# Mutating a minibinder against a Paenibacillus MarR-family regulator

The target is a putative MarR-family transcriptional regulator from Paenibacillus, possibly a single domain of it: MVEYPKPDDPLSRFVIGIFRVNGALMRNGDRITKAIGQSSARWHVLGQASFQPQTVASIARNVGHARQSVQRVADLLVREGLATYADNPKDKRAKLLFVTPEGEAAITQINARNAAWAADILPKLDADKLAEMSMHLEQVAAIFEKDEQEKE

The starting design is a 66-residue minibinder: MTEYLRRLARLLARKLRGGSPEYEEDPDLDLAEYAVEFYKERYGPKDPEFRERMEELLRLIRRLKQ

Co-folded model of the target and the binder:
């Protein structure tokens, strides 16, 4: 069992910072997409299906959300015609989620609103530091994922 | 065209030119064929230009599978 990090240790500060940034990003995504009937959750699922047809389980793993939550969002997207299910030739029990042309149009609208936000926020950030942090985040994520695999 | 289809088209073109497998992330050609067939069947009848694009992707995929 791993002991919990103390408030001032580097791991604890990292975890708290990640939760704060993620929360702010999710609220911002909800804010900029509300008028077009979208949300951060819908954006993440649509984006994954647009990147590649894949199962709900795969999407959940990639976005780091619970499978049941992603399933509910996917079902809503399908009901609205932004995505569609198809049989999975490799596993008849797990359907693939495909994005529709209407779903791609929704993604385009979301991306336009995000681009406006990004243009506003990026000058308030240190771009070189942001790039450096991104590299380190990838390294930390790989360590956590390897640890998870070793304990399964 | 979806982001997946655009990305697939670029990757297939590079592989047919003998591009380096630097990252060893070959596309799943069975999935690619299935996905292109799915989009062609569903959206191709009412969009001849799209149908022609899907047919070209299928030709490239089939060449790589040979």
């Amino acid at each position: 069992m791993v002991e919990y990090p103390k408030p001032d240790d580097p791991l604890s500060r990292f975890v708290i910072g990640i939760f704060r940034v993620n929360g702010a990003l999710m609220r911002n995504g909800d804010r900029i997409t509300k008028a077009i009937g979208q949300s951060s959750a819908r954006w993440h699922v649509l984006g994954q299906a647009s990147f590649q047809p894949q199962t709900v389980a795969s999407i959940a793993r990639n976005v780091g959300h619970a499978r049941q939550s992603v399933q509910r969002v996917a079902d809503l997207l399908v009901r609205e015609g932004l995505a569609t299910y198809a049989d999975n030739p490799k596993d008849k029990r797990a359907k693939l989620l495909f994005v529709t042309p209407e779903g791609e149009a929704a993604i385009t609208q979301i991306n336009a609103r995000n681009a406006a936000w990004a243009a506003d926020i990026l000058p308030k950030l240190d771009a070189d530091k942001l790039a450096e942090m991104s590299m380190h985040l990838e390294q930390v994520a790989a360590i956590f994922e390897k640890d998870e695999q070793e304990k399964e | 065209m979806t982001e997946y289809l655009r990305r697939l088209a670029r990757l297939l073109a590079r592989k047919l030119r003998g591009g380096s497998p630097e990252y060893e992330e070959d596309p799943d050609l069975d999935l690619a064929e299935y996905a292109v067939e799915f989009y062609k069947e569903r959206y191709g009848p009412k969009d001849p230009e799209f149908r022609e694009r899907m047919e070209e992707l299928l030709r490239l995929i089939r060449r790589l599978k040979q």

The target site combines strand residues (Thr84 to Ala86, Leu96, Phe98 and Val99), their neighboring loops, and helical patches around Ser50 and Glu104. The binder's N-terminus and first helix meet the target's Ser50 to Pro53 and Glu104, while its second helix lies across the strands, with several side chains on Phe98.

None of these binders has been made or assayed, so every structure and binding effect is a prediction. Each round mutates the incumbent, the best design so far, and is compared with it. All mutations are in the binder.

## Round 1: serine in place of Tyr34, leucine in place of Ala35, histidine in place of Tyr39

The variant scores far below the starting design and has no reliable binding pose. All three original residues, on the second helix, touch the target's Phe98, and the tyrosines hydrogen-bond to the target backbone at Asp87 and Val99. Shortening both tyrosines while enlarging the alanine may spoil that fit.

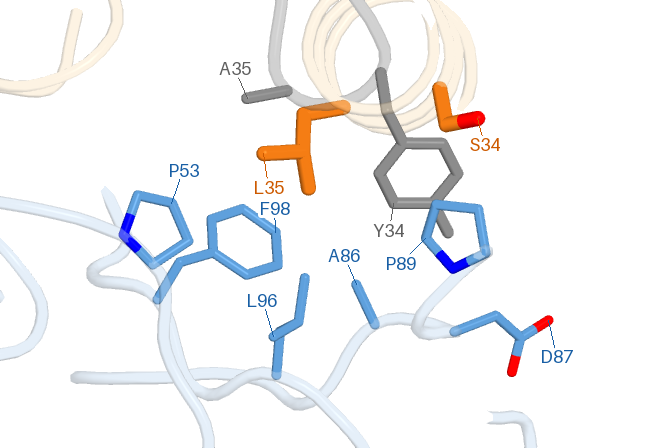
Serine at 34 and leucine at 35 near target Pro89, Leu96 and Phe98, with old side chains gray, new ones orange and target residues blue. These views use one predicted model apiece and draw its polar contacts as dashes; the text goes by what most predictions agree on, which may be fewer bonds.

## Round 2: glutamine in place of Tyr4, valine in place of Phe38, glutamate in place of Arg42

The result is a large predicted loss, with the binder's placement uncertain. In the incumbent, Tyr4 on the first helix rests against target Phe51, Gln52 and Pro53. On the second, Phe38 covers target Thr84, Ala86 and Phe98, and Arg42 grazes Thr84. With both helices altered, no single mutation can be blamed.

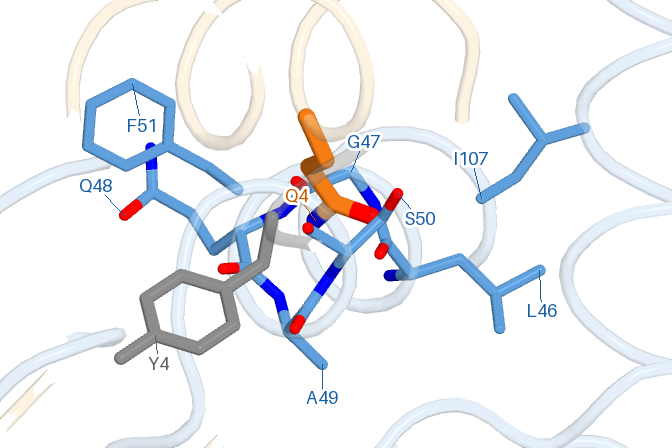
Glutamine at 4, overlaid on the earlier pose, near target Ser50 and Phe51.

## Round 3: serine in place of Glu3, phenylalanine in place of Leu31, arginine in place of Lys46

This combination is predicted to improve binding and becomes the incumbent. Ser3 trades a backbone hydrogen bond to target Glu104 for bonds to Ser50. Where Leu31 met only target Gln52, Phe31 reaches Pro53, Lys90 and Leu96, largely nonpolar surfaces that suit a ring. Arg46, on the second helix, forms a salt bridge with target Glu102, whereas lysine had no lasting partner.

Any of the three could contribute. The gain comes even though the binder's Tyr4 leaves target Phe51 and its Tyr34 leaves Leu96 and Phe98.

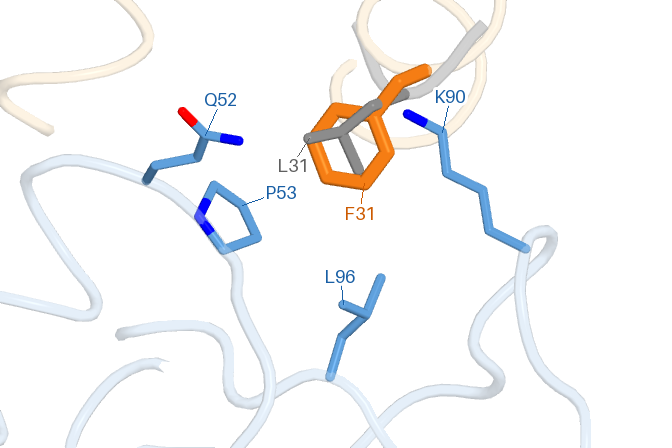
Phenylalanine in place of Leu31, among target Gln52, Pro53, Lys90 and Leu96.

## Round 4: tryptophan in place of Phe38, phenylalanine in place of Tyr39

The pair underperforms heavily in silico. Trp38 finds no partners beyond those of phenylalanine. Phe39 stays on target Phe98 but, lacking a hydroxyl, cannot bond to the Val99 backbone. The binder's Thr2 and Ser3 also lose contacts, so the cost may extend to the N-terminus.

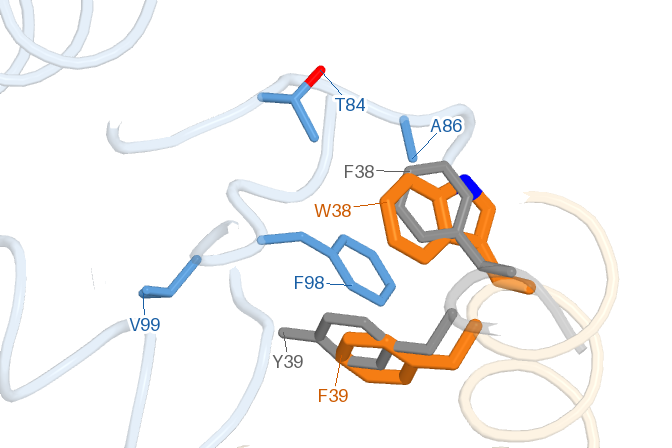
Tryptophan at 38 and phenylalanine at 39 beside target Thr84, Ala86, Phe98 and Val99.

## Round 5: isoleucine in place of Ser3, leucine in place of Arg7, asparagine in place of Arg46

These mutations are predicted to impair binding greatly. Ile3 gains packing on target Phe51 but retains only part of the bonding to Ser50. Arg7, on the first helix, both lies against Phe51 and bonds to its backbone, whereas leucine merely brushes it. Short, neutral Asn46 gives up the salt bridge to target Glu102. The new nonpolar contact seems a poor trade for these polar ones.

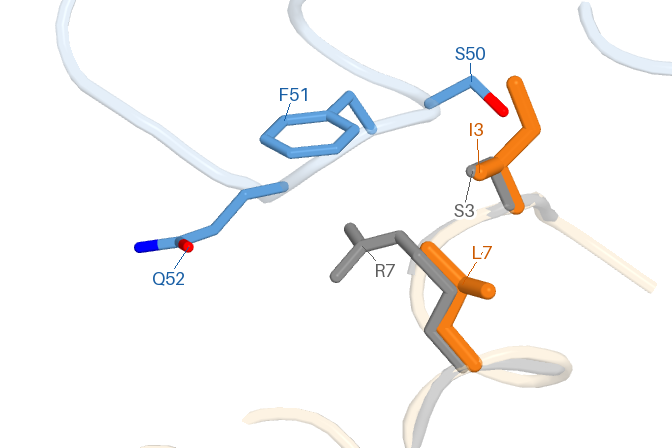
Isoleucine at 3 and leucine at 7 near target Ser50, Phe51 and Gln52.

## Round 6: tryptophan in place of Phe31, tryptophan in place of Tyr34, lysine in place of Arg42

The design scores well below the incumbent. Trp31 keeps the same partners, and Trp34 spreads over target Ala86, Asp87, Pro89, Leu96 and Phe98. However, the tyrosine's hydrogen bond to Asp87 disappears, as does the one Arg42 now makes to target Thr84. Broader packing does not appear to compensate.

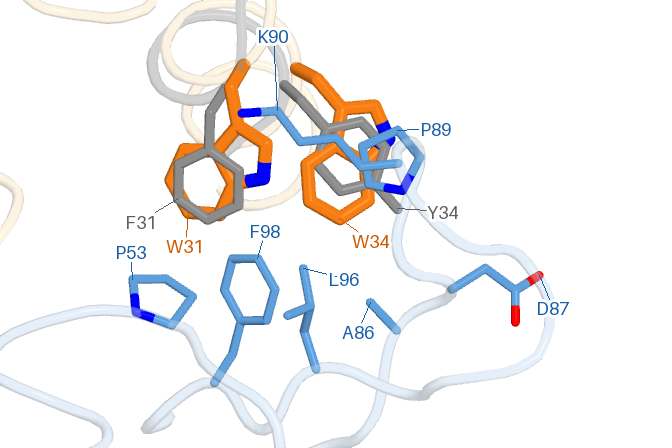
Tryptophans at 31 and 34 among target Pro53, Asp87, Pro89, Leu96 and Phe98.

## Round 7: lysine in place of Ser3, leucine in place of Arg7, valine in place of Phe38

A steep predicted loss follows, and no dependable pose emerges. The incumbent's Ser3 and Arg7 bond to target Ser50 and Phe51, while Phe38 sits on the strands. As in round 5, both of these first-helix residues change, which may loosen that end of the binder.

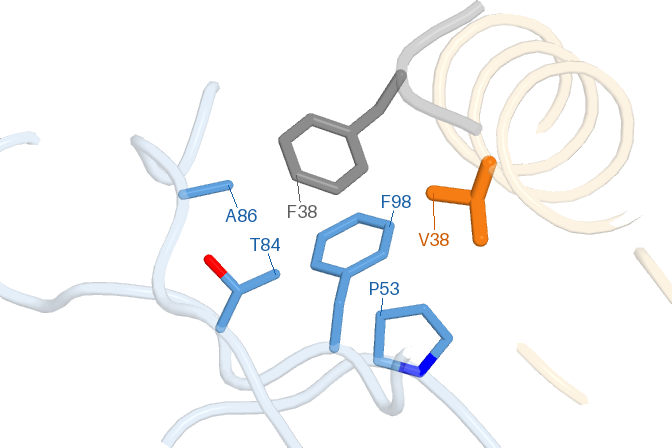
Valine at 38, overlaid on the earlier pose, near target Thr84, Ala86 and Phe98.

## Round 8: valine in place of Arg7, tryptophan in place of Phe31

This variant falls far below the incumbent in silico and cannot be placed with confidence. Valine has no side-chain donor to reproduce Arg7's bond to the target's Phe51 backbone. Tryptophan may also crowd the space by target Pro53 and Leu96, although round 6 shows it can be modelled there.

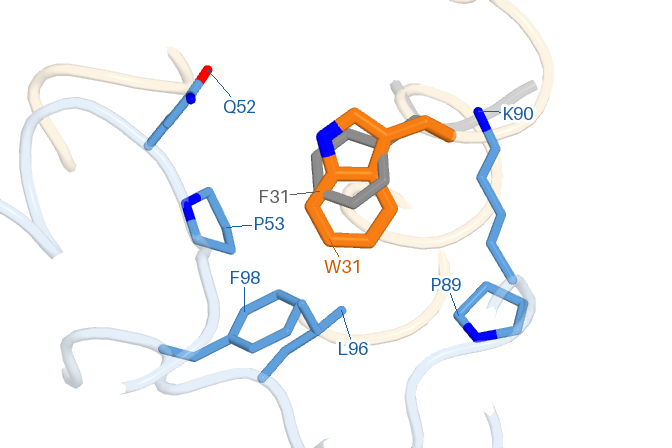
Tryptophan in place of Phe31 near target Pro53, Lys90 and Leu96.

## Round 9: valine in place of Tyr34, leucine in place of Tyr43, lysine in place of Arg46

Predicted binding drops sharply, leaving the pose unresolved. Valine cannot make Tyr34's bond to target Asp87, and leucine lacks the flat ring Tyr43 lays on target Thr100 and Pro101. Lysine preserves the charge at 46 but did not hold target Glu102 in the starting design. The second helix is plausibly weakened along its length.

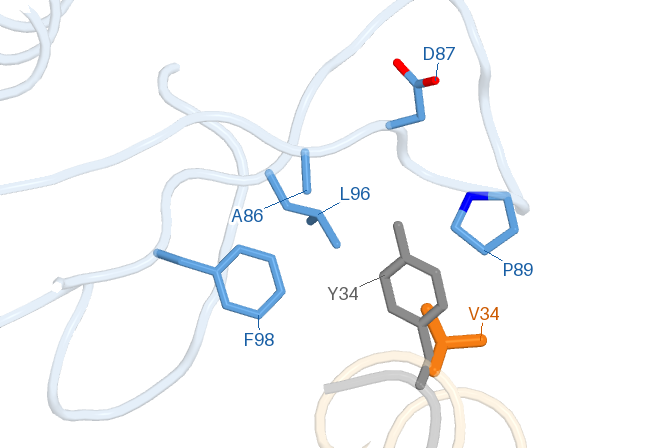
Valine in place of Tyr34 near target Asp87, Pro89 and Phe98.

## Round 10: histidine in place of Tyr34, tryptophan in place of Phe38

The two substitutions underperform by a wide margin in silico, with no trustworthy pose. Histidine may be too short to bond to target Asp87 as Tyr34 does, and tryptophan adds bulk over target Ala86 and Phe98. Keeping both positions aromatic is not enough.

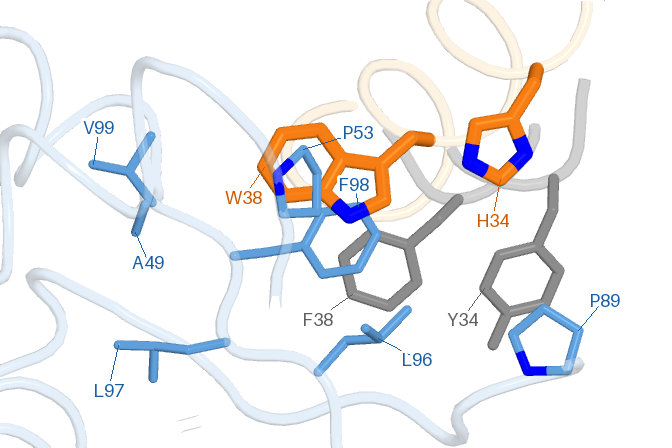
Histidine at 34 and tryptophan at 38, overlaid on the earlier pose, near target Pro89, Leu96 and Phe98.

## Round 11: arginine in place of Glu25, leucine in place of Phe31, histidine in place of Phe38

The design scores below the incumbent, a clear but more moderate loss. Loop position 25 has no persistent target contact with either residue. Leu31 retreats to target Gln52, and the more polar His38 keeps only Phe98. The binder's Ser3 also shifts from target Ser50 to Glu104, so much of round 3's contact pattern is undone.

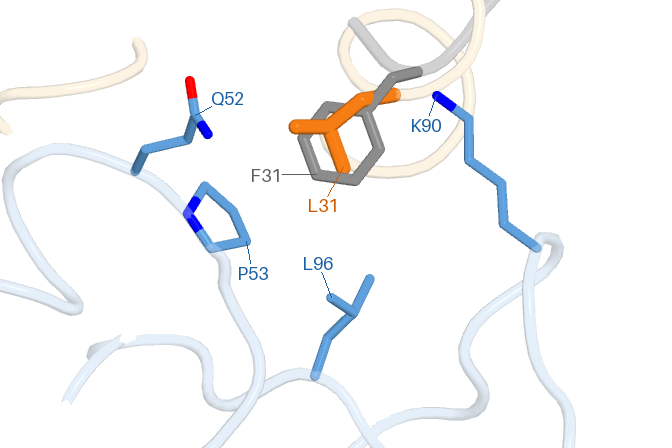
Leucine in place of Phe31 among target Gln52, Pro53, Lys90 and Leu96.

## Round 12: leucine in place of Phe31, tryptophan in place of Phe38, glutamine in place of Tyr43

Together these bring a large predicted loss. Leu31 again reaches only target Gln52, Trp38 adds no partners, and Gln43 keeps target Pro101 but loses Thr100. The binder's N-terminus also loses some hold on target Ser50. Renewed packing by binder Tyr4 and Tyr34 does not rescue the design.

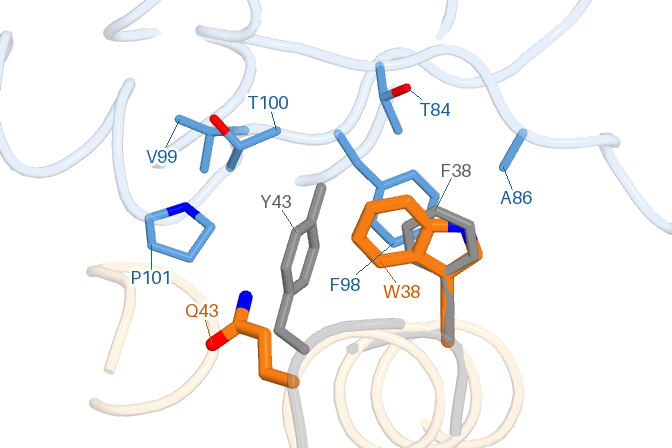
Tryptophan at 38 and glutamine at 43 near target Ala86, Phe98, Thr100 and Pro101.

## Round 13: arginine in place of Tyr4, tyrosine in place of Glu22, histidine in place of Phe38

The variant scores far lower than the incumbent, and its binding mode is uncertain. Glu22 lies in a loop without steady target contact, so the likelier causes are losing the Tyr4 ring from target Gln52 and Pro53 and placing polar histidine against target Ala86 and Phe98.

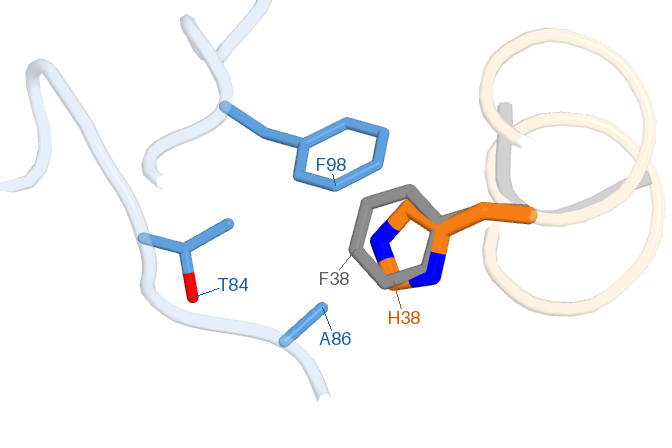
Histidine in place of Phe38 beside target Thr84, Ala86 and Phe98.

## Round 14: isoleucine in place of Ala35, tyrosine in place of Phe38, arginine in place of Tyr39

This set is predicted to impair binding severely and yields no convincing pose. All three original residues touch the target's Phe98. Branched bulk, an extra hydroxyl and a positive charge arrive together around that nonpolar ring, and Tyr39's bond to target Val99 is put at risk.

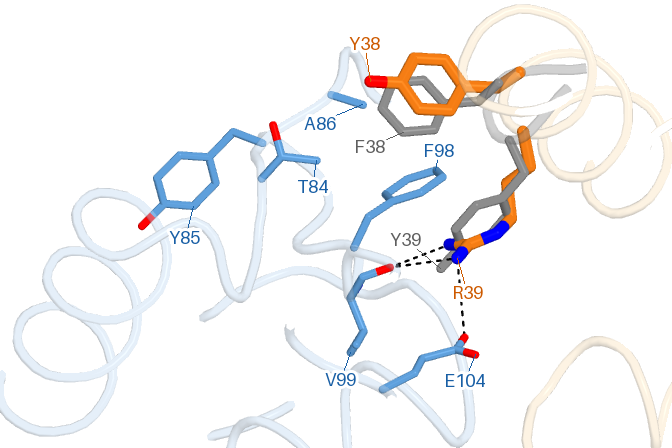
Tyrosine at 38 and arginine at 39 near target Thr84, Phe98, Val99 and Glu104.

## Round 15: valine in place of Phe38, arginine in place of Glu52

The pair outperforms the incumbent in silico and replaces it. Val38 releases target Thr84 but keeps Ala86 and Phe98. The binder's Arg42 gains a hydrogen bond to the backbone of target Tyr85, and its Tyr34 now packs against Asp87. The smaller side chain may let these neighbors settle closer.

Binder position 52, on the third helix, has no stable target contact before or after, though its charge reversal could still contribute. Valine at 38 also appeared in rounds 2 and 7, so those losses probably owe more to the accompanying mutations.

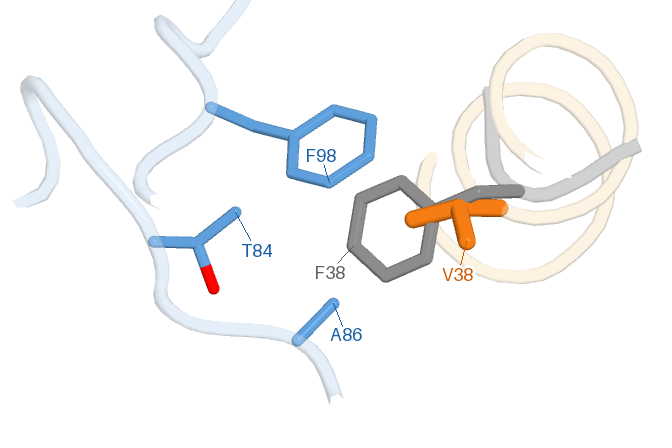
Valine in place of Phe38 beside target Thr84, Ala86 and Phe98.

## Round 16: methionine in place of Lys15, aspartate in place of Glu25, isoleucine in place of Leu57

The outcome is a major predicted loss, without a credible pose. These positions lie in the first helix, a loop and the third helix, and none steadily touches the target in the incumbent. The contacts offer no explanation, though an effect on the binder's own fold is possible.

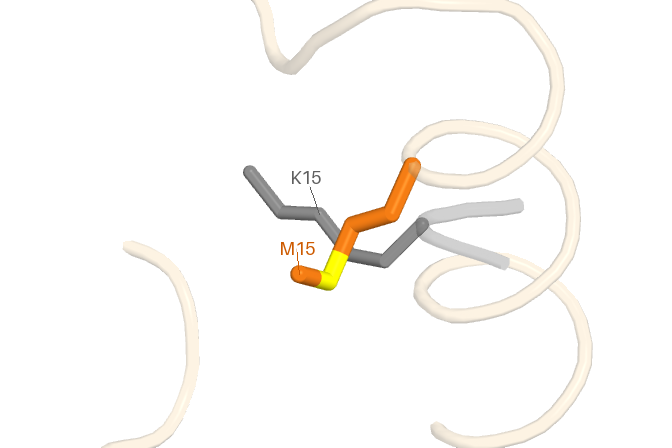
Methionine at 15, overlaid on the earlier pose, with no target residue close enough to draw.

## Round 17: glycine in place of Glu24, glutamate in place of Asp26, isoleucine in place of Leu57

The design scores about level with the incumbent, which stays. Neither the two loop positions nor position 57 engages the target, before or after. Binder Ser3 loses its backbone-to-backbone bond with target Ser50, and binder Arg6 its salt bridge with Glu104, at no evident cost. Isoleucine at 57 is therefore unlikely to explain round 16 alone.

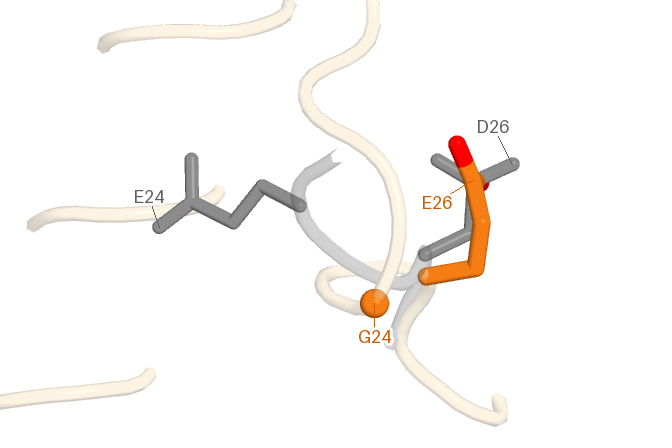
Glycine at 24 and glutamate at 26, with no target residue close enough to draw.

## Round 18: isoleucine in place of Tyr4, phenylalanine in place of Arg7, methionine in place of Arg46

This variant underperforms badly in silico and finds no well-defined pose. Nonpolar side chains cannot reproduce Arg7's hydrogen bond to target Phe51 or Arg46's salt bridge to Glu102. Isoleucine may also cover target Gln52 and Pro53 less well than the Tyr4 ring.

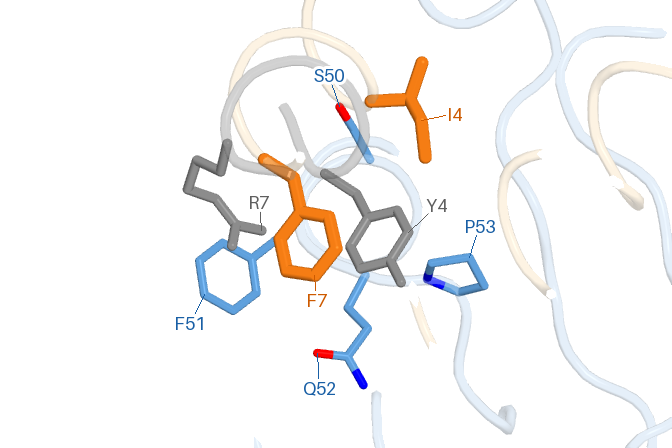
Isoleucine at 4 and phenylalanine at 7, overlaid on the earlier pose, near target Ser50 through Pro53.

## Round 19: lysine in place of Arg6, leucine in place of Ala35, histidine in place of Tyr39

The design scores far below the incumbent, with its placement in doubt. Arg6, on the first helix, pairs with target Glu104, but round 17 suggests that bridge is dispensable. Suspicion falls instead on the two mutations shared with round 1, which may crowd target Phe98 and break the bond to Val99.

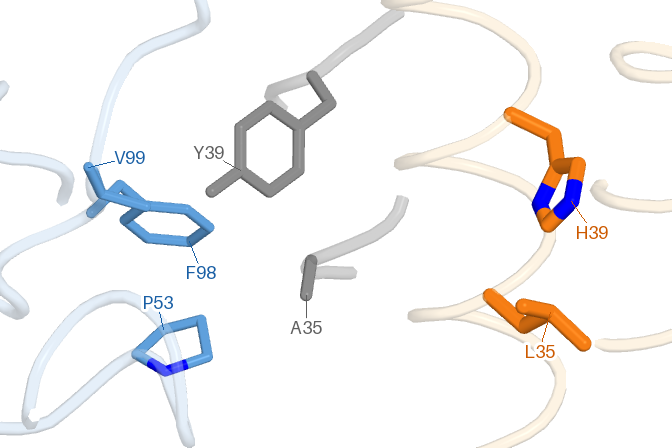
Leucine at 35 and histidine at 39, overlaid on the earlier pose, near target Pro53, Phe98 and Val99.

## The resulting design

The best design overall comes from round 15. It carries Ser3, Phe31 and Arg46 from round 3, plus Val38 and Arg52, and it scores far above the start with a confidently predicted interface.

Its sequence is: MTSYLRRLARLLARKLRGGSPEYEEDPDLDFAEYAVEVYKERYGPRDPEFRRRMEELLRLIRRLKQ

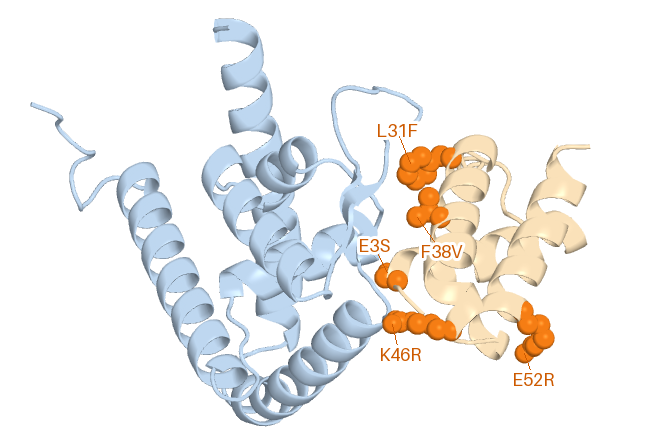
The final complex, with the target pale blue, the binder pale orange and side chains that differ from the start as orange spheres.

## What the predictions favor at this site

Every round changes several residues, so preferences at individual positions remain inferences.

Around the target's Phe98, the predictions favor a close fit from the binder's second helix: small alanine at 35, compact nonpolar valine at 38, and tyrosine at 39, whose hydroxyl reaches the Val99 backbone. On the same helix, they favor phenylalanine at 31 against target Pro53 and Leu96, tyrosine at 34 for Asp87 and Pro89, and tyrosine at 43 for Thr100 and Pro101.

Polar contacts surround this core. The favored binder residues are arginine at 42 for target Thr84 and Tyr85, arginine at 46 for Glu102, and serine at 3, tyrosine at 4 and arginine at 7 along the target's Ser50 to Pro53. The binder's Asp28 pairs with target Lys90 but is never varied.

The predictions argue against removing the side-chain hydrogen bonds at binder positions 7, 34, 39 and 42, enlarging position 35, or putting a polar ring at 38. Every variant with tryptophan at 31, 34 or 38 scores far lower, even where the contact spreads wider. Positions away from the target also call for care, since changing only those can still bring a large predicted loss.